A nanobody against anti-sigma F factor antagonist

Target, anti-sigma F factor antagonist from Eubacteriales: MHVKFQMTDDILIASVFGELDHHSAAAVRDEIDQTMEAFQCRHLILDFEKVTFMDSSGIGVVLGRYNKVTRKDGRIFLAGCSEFVEKILYMAGVFSLVDRQKNVQDALCLLKGQRQMQMEVSASGE

Starting nanobody, numbered sequentially rather than by an antibody scheme: DVQLVESGGGLVQPGGSLRLSCAASGFTSSIYSMGWFRQAPGKEREFIGAITLERGTEFYAVSEWGRFTISRDNSKNTLYLQMNSLRPEDTAVYYCAASDLRYTYKEEDYKYWGQGTLVTVSS

Structure prediction before any mutation:
Amino acid sequence: MHVKFQMTDDILIASVFGELDHHSAAAVRDEIDQTMEAFQCRHLILDFEKVTFMDSSGIGVVLGRYNKVTRKDGRIFLAGCSEFVEKILYMAGVFSLVDRQKNVQDALCLLKGQRQMQMEVSASGE
Amino acid sequence: DVQLVESGGGLVQPGGSLRLSCAASGFTSSIYSMGWFRQAPGKEREFIGAITLERGTEFYAVSEWGRFTISRDNSKNTLYLQMNSLRPEDTAVYYCAASDLRYTYKEEDYKYWGQGTLVTVSS
């Protein structure tokens, strides 16, 4: 299990590989938090395309990041969840709080499109 | 003393692939990450990505969108940049760099630099 990070502007993409369970959850949480802090990212995309298993510890990682990101007025997306992972997160009620997207690119387009619209409104609202 | 030497640059056609190498020597225990930057003609040097030496955690600027992969061979003390689906816009001098910080994309946080290797993507 490991995490790869991609960043643009103040958006962090965390791609998680393997099993997100009680053996791995603390390390994943810590790396995401340290990376968000170091790069001063406000928004988070959790890329779960390569997550093969998840338990309640993994759910805790998602909900913990939701709380941290929203406290700072950021947005969080889940992207690329498998059918299995989606079922687990759905049964835990995660999707009532955390938006999901088919893939990372769709989540990025929403975040970047929202900023472009905000910039255009500011310029036109002279 | 820390020395970084890039190699593997050259002329490649659009759509092609190229792997850059960075031979590192003289590393002290205070070096925590290595990364790649590039500078196209007339542009500022830009961050491509980096890898932490302790855990091998990879960080990338999104603009490359999965076309570039950083890896490291600890036995040879060598950092690699695999570049795929190359475009004329990727033409630049590519630099290897090392930092005493684990997590940074800022040019000023990289204390040690190689000389650069030129990559030209053209028909």

All structures and binding outcomes here are computed predictions, not measurements.

The first design carries T57Y and Y103T. Binder Thr57 lies against target Phe5 and hydrogen-bonds to Glu31, while binder Tyr103 rests on target Ala38 and Phe39. Predicted affinity stands below that of the starting design, which remains the baseline. No reliable pose emerges, so crowding at 57 and loss of the ring at 103 are only possible causes.

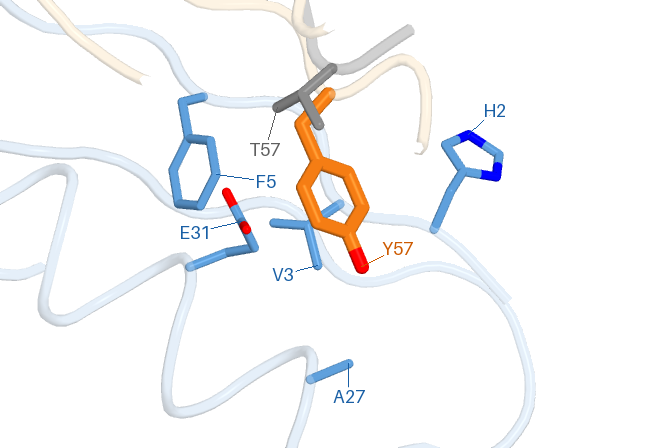
T57Y near target Val3, Phe5 and Glu31, with the old side chain gray, the new one orange and target residues blue. Throughout, dashed lines are the polar contacts of just the one model drawn; a bond that most other predictions lack is treated as absent in the text.

Next come F59I and Y103F. Binder Phe59 touches target Phe5, Met7, Thr35 and Phe39, and binder Tyr103 meets Ala38 and Phe39. Modelled binding moves upward, and this becomes the baseline. Ile59 gives up target Thr35, while Phe103 trades Ala38 for it. Binder Phe47 reaches target Phe39, and binder Arg102 forms a salt bridge with Glu31. Dropping the hydroxyl at 103 may suit this largely nonpolar patch, though neither substitution is tested alone here.

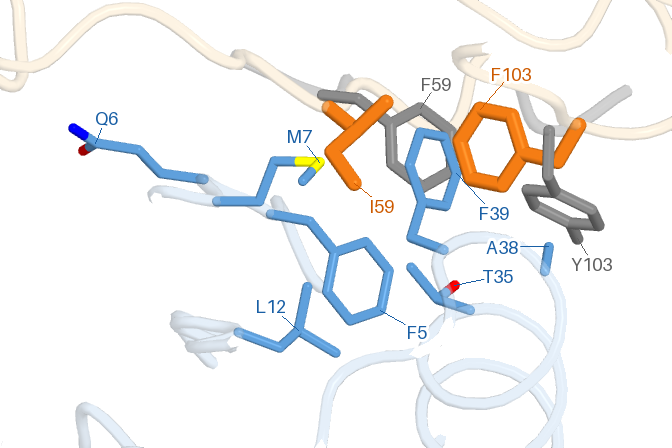
F59I and Y103F beside target Phe5, Met7, Thr35 and Phe39.

E58I, I59L, R102T and Y105F go in together. Binder Glu58 pairs with target Lys4 by charge and with Phe5 through the backbone. Ile59 touches target Phe5, Met7 and Phe39, Arg102 pairs with target Glu31, and Tyr105 meets target Phe39. With these included, the binder is expected to underperform the baseline badly. It cannot be placed with confidence, perhaps because two salt bridges are removed.

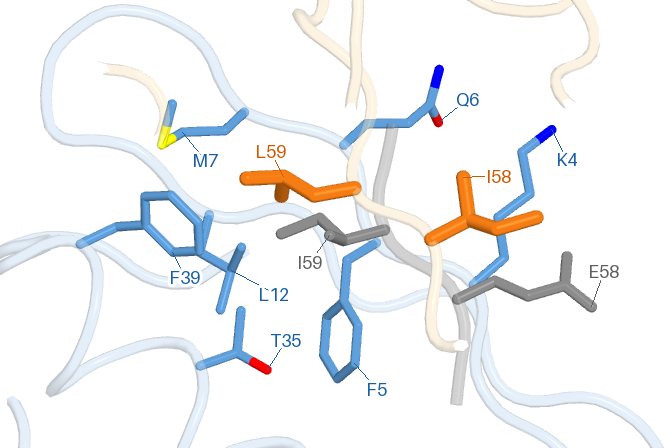
I59L and E58I near target Lys4, Phe5, Met7 and Phe39.

T104F and Y105I alter CDR3, where Thr104 grazes target Phe39 and Tyr105 leans on it. The pair yields a looser predicted binder and is dropped. The pose is uncertain, leaving no contacts to explain the result.

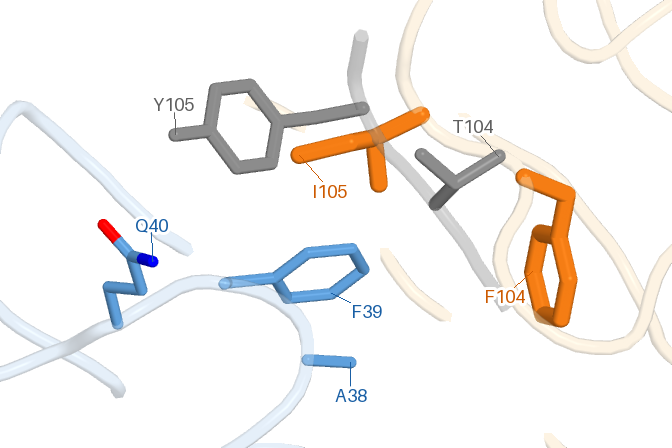
Y105I and T104F near target Ala38, Phe39 and Gln40.

Y105N alone replaces that same tyrosine on target Phe39. Should the binder carry it, affinity is predicted to rise, so it joins the baseline. Asn105 still touches Phe39; binder Phe47 leaves that residue, and binder Thr57 settles against target Glu31. A large ring seems unnecessary at 105, where a compact amide may fit more easily.

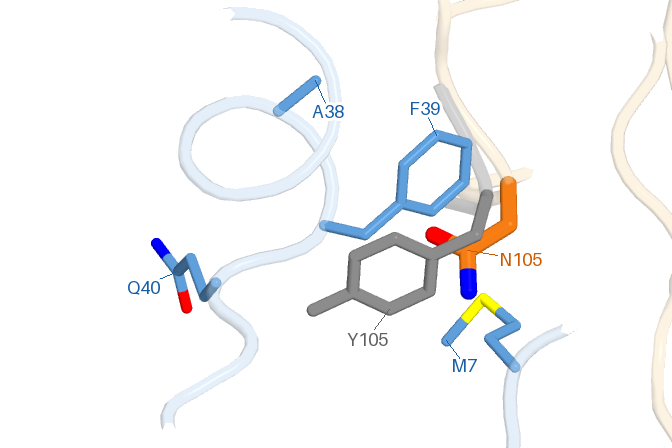
Y105N beside target Met7, Ala38 and Phe39.

E58W and T104W replace the binder's salt-bridge partner for target Lys4 and the threonine that brushes target Phe39. Computed affinity stands far below the baseline, with no dependable pose. The lost charge pair or the bulk of two indoles could be responsible.

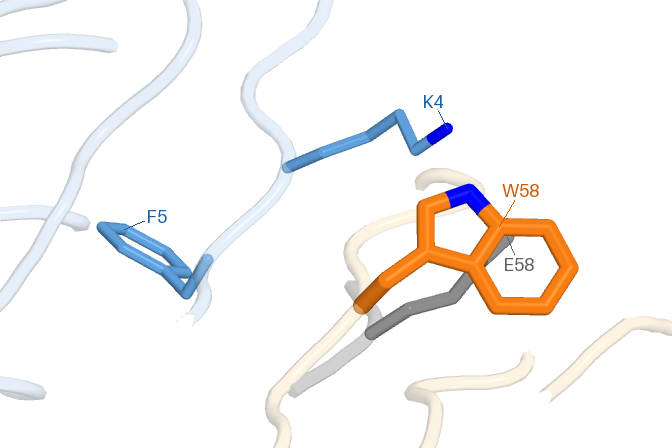
E58W beside target Lys4 and Phe5.

I59F restores the original residue where isoleucine contacts target Phe5, Met7 and Phe39. Per the model, binding moves upward, and the substitution is kept. Phe59 touches the same residues, while binder Phe103 gains target Glu31 and Gln34 and binder Arg102 loses its salt bridge. A ring probably fills this hydrophobic patch better, which suggests that Y103F drove the earlier gain.

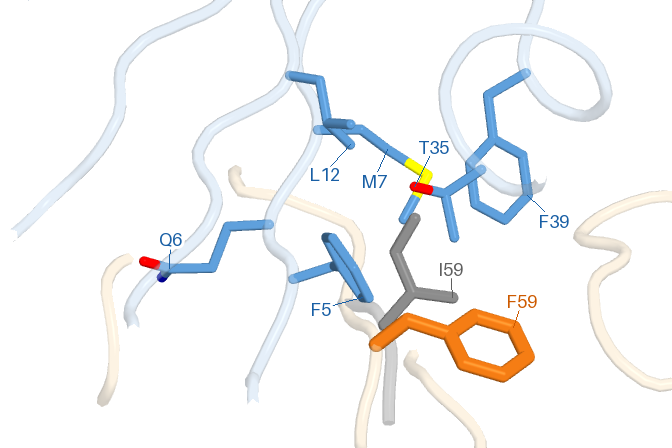
I59F among target Phe5, Met7, Thr35 and Phe39.

The next design combines I31L, F59Y, L101I and K111D. Of the binder residues replaced, only Phe59 has steady contacts, with target Phe5, Met7 and Phe39. With this set, the binder is predicted to outbind the baseline, and all four carry forward. Tyr59 keeps those partners, the other three stay out of contact, and binder Trp65 loses target Leu108. These contacts do not explain the gain.

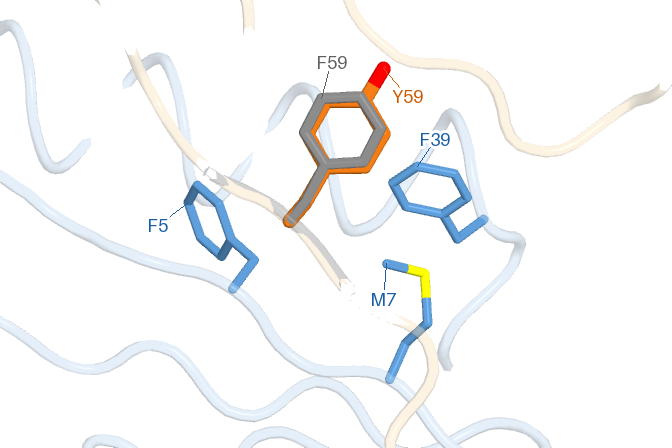
F59Y against target Phe5, Met7 and Phe39.

Y59P and N105S change the ring on that patch and the asparagine on target Phe39. They yield a much looser predicted binder, and the baseline holds. No trustworthy pose is found. Proline removes the ring and may distort the binder strand whose residues 58, 60 and 62 hydrogen-bond to the target backbone, though serine could also contribute.

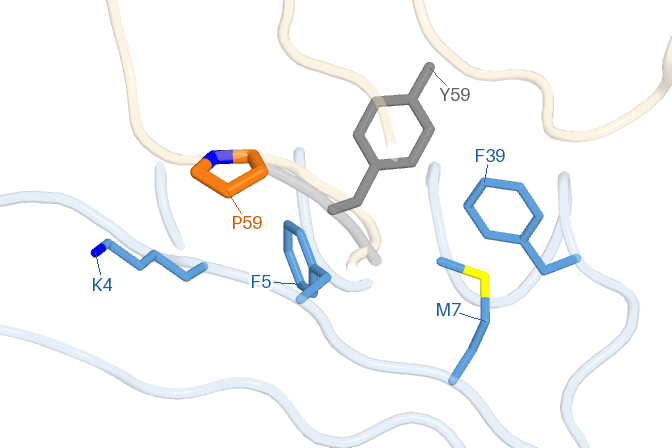
Y59P, laid onto the earlier design's pose, near target Lys4, Phe5, Met7 and Phe39.

R55L and Y59T both fall in CDR2. Binder Arg55 forms a salt bridge with target Glu31, and Tyr59 covers target Phe5, Met7 and Phe39. If the binder carries both, its computed affinity falls sharply, so neither is kept. Leu55 hardly reaches Glu31, Thr59 misses Met7, and binder Phe103 loses target Thr35. Threonine is plausibly too small for the patch, and the lost charge may add to the cost.

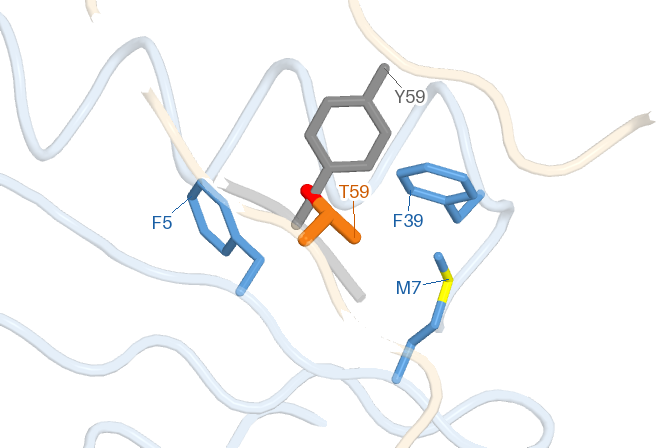
Y59T beside target Phe5, Met7 and Phe39.

Y32K in CDR1 and E54D in CDR2 replace residues with no lasting target contact. Predicted affinity stands above the baseline, and both are adopted. Neither new residue engages the target, but binder Arg102 regains its salt bridge with target Glu31, against which binder Thr57 no longer packs. An indirect effect on loop shape is possible.

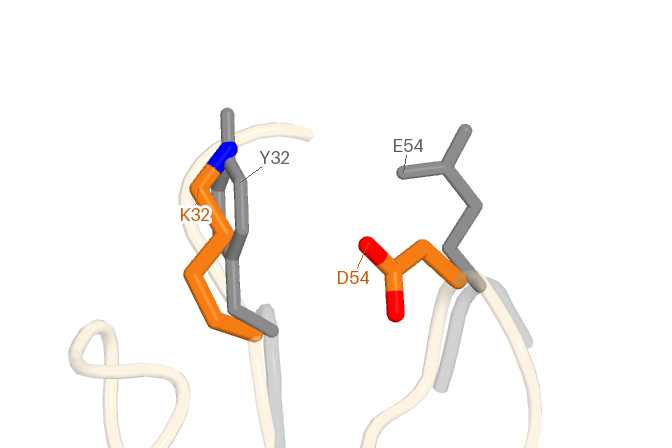
Y32K and E54D, with no target residue close enough to draw.

R55I and R102H remove both binder arginines paired with target Glu31. Arg55 also touches target Ala27, and Arg102 hydrogen-bonds to target Gln34. Modelled binding moves steeply downward, leaving the baseline unchanged. Ile55 only skims Glu31, and His102 makes no steady contact. Leaving that carboxylate without either positive partner is the likely cost.

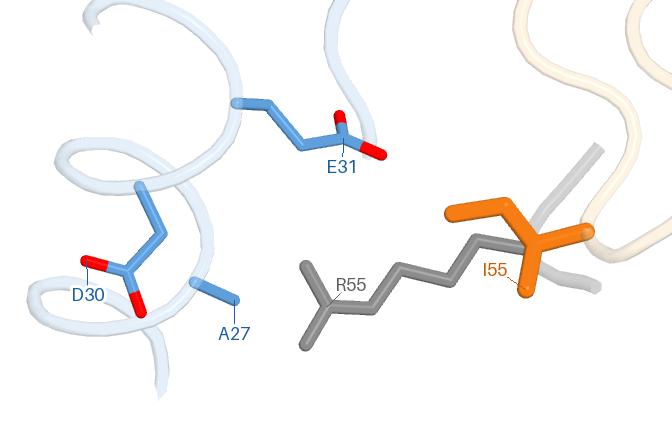
R55I near target Ala27, Asp30 and Glu31.

Y59F, F103Y, T104L and N105D follow. Binder Tyr59 sits on target Phe5, Met7 and Phe39, and binder Phe103 on Glu31, Gln34 and Phe39. Asn105 and, faintly, Thr104 also meet target Phe39. With these substitutions, the binder is expected to trail the baseline by a wide margin. Phe59 trades target Met7 for Thr35. Tyr103 hydrogen-bonds to target Glu31 and Gln34 and leaves Phe39 for Ala38, while Leu104 and Asp105 keep similar contacts. Binder Glu58 loses its salt bridge and Arg102 its hydrogen bond. The new hydroxyl may compete with Arg102, but no single cause is isolated.

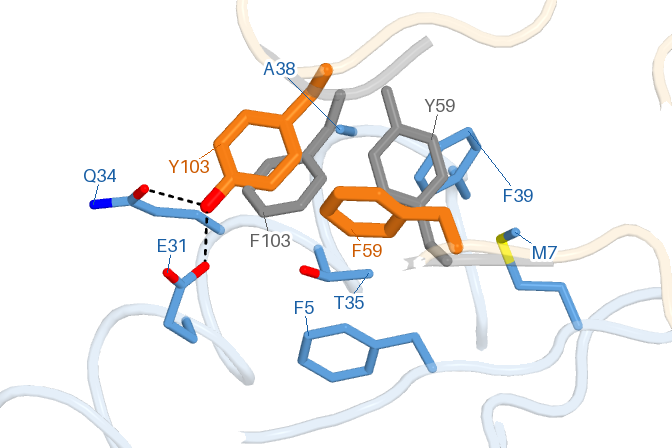
F103Y and Y59F among target Phe5, Met7, Glu31, Gln34 and Phe39.

Y59S and N105F replace the tyrosine on target Phe5, Met7 and Phe39 and the asparagine on Phe39. The result is a far looser predicted binder, which is set aside. Ser59 retains only Phe39, while Phe105 reaches Met7 and Phe39. A ring at 105 apparently cannot stand in for one at 59.

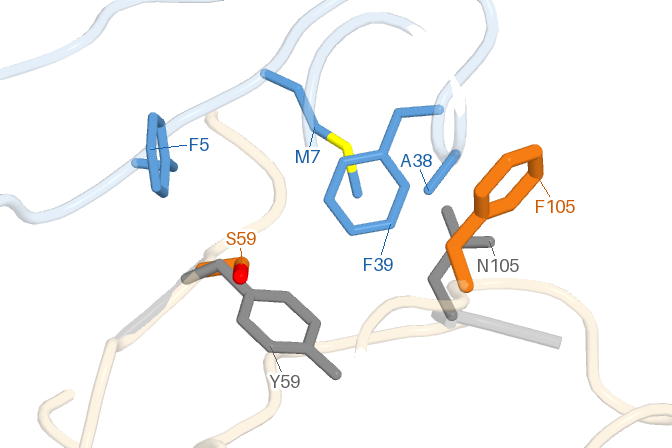
Y59S and N105F near target Phe5, Met7 and Phe39.

R55G and F103L change the arginine on target Ala27 and Glu31 and the ring on target Glu31, Gln34 and Phe39. Should the binder carry both, predicted affinity holds about steady, and the baseline stays. Gly55 loses contact, while Leu103 lies against target Gln34, Ala38 and Phe39. Arg55 may be dispensable while binder Arg102 remains, or leucine may offset its loss.

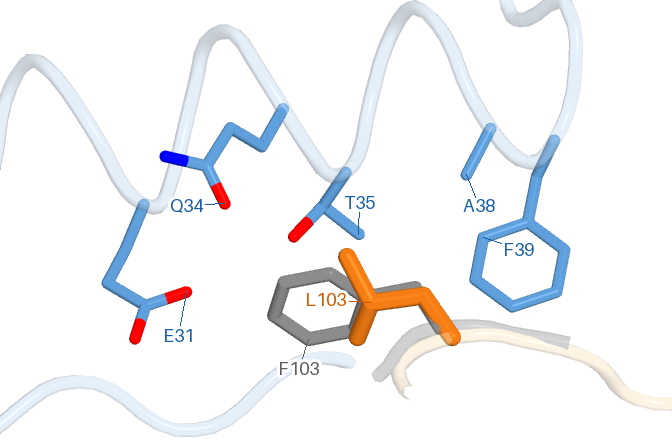
F103L beside target Glu31, Gln34, Ala38 and Phe39.

Y59M and F103R replace the binder rings that share target Phe39, one also touching Phe5 and Met7, the other Glu31 and Gln34. Computed affinity stands far below the baseline. Met59 keeps the old partners and adds target Gln6 and Leu12, but Arg103 touches only target Ala38. Binder Glu58 loses target Lys4, and binder Arg55 takes over the Gln34 hydrogen bond from Arg102. A charge at 103 probably suits the Phe39 surface poorly, although flexible methionine may share the blame.

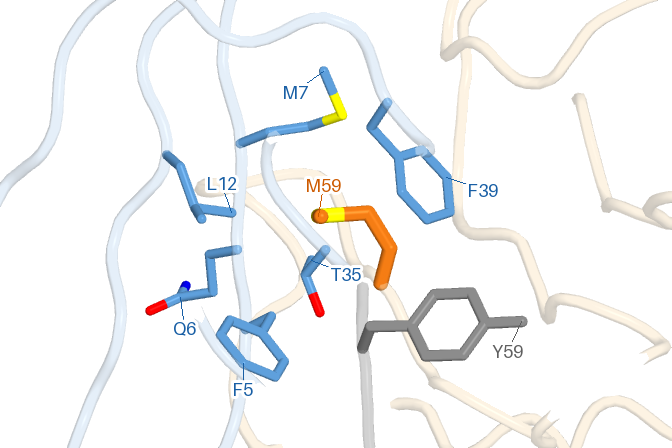
Y59M among target Phe5, Gln6, Met7, Leu12 and Phe39.

The best design carries I31L, Y32K, E54D, F59Y, L101I, Y103F, Y105N and K111D, and is predicted to bind far better than the start.

Its sequence: DVQLVESGGGLVQPGGSLRLSCAASGFTSSLKSMGWFRQAPGKEREFIGAITLDRGTEYYAVSEWGRFTISRDNSKNTLYLQMNSLRPEDTAVYYCAASDIRFTNKEEDYDYWGQGTLVTVSS

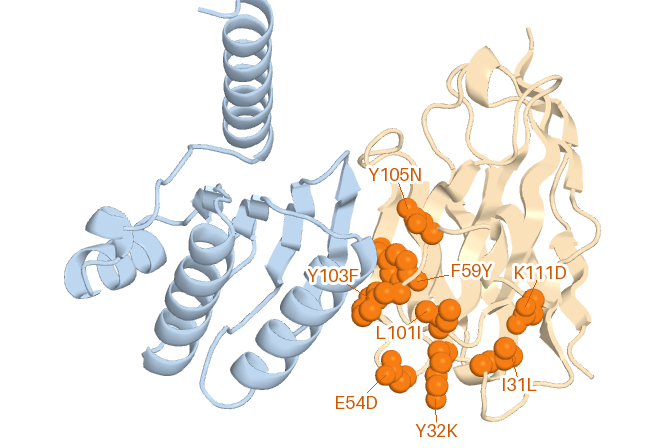
The final complex, with the target pale blue, the binder pale orange and side chains that differ from the start as orange spheres.

The predictions favor a binder that pairs with the target's strand at Phe5 and Met7 through the backbones of Glu58, Tyr60 and Val62, with Glu58 also meeting the charge of target Lys4. They favor tyrosine or phenylalanine at binder position 59, over target Phe5, Met7 and Phe39. Against target Phe39, they prefer nonpolar phenylalanine, or perhaps leucine, at 103 and asparagine at 105. Target Glu31 appears to want at least one arginine, supplied by binder positions 102 and 55.

They argue against proline or small polar residues at 59, hydrophobic replacements for Glu58, extra bulk at 57 or 104, polar or charged residues at 103, and removing both arginines. Each of these cautions rests on designs with several substitutions, so the individual effects remain inferences.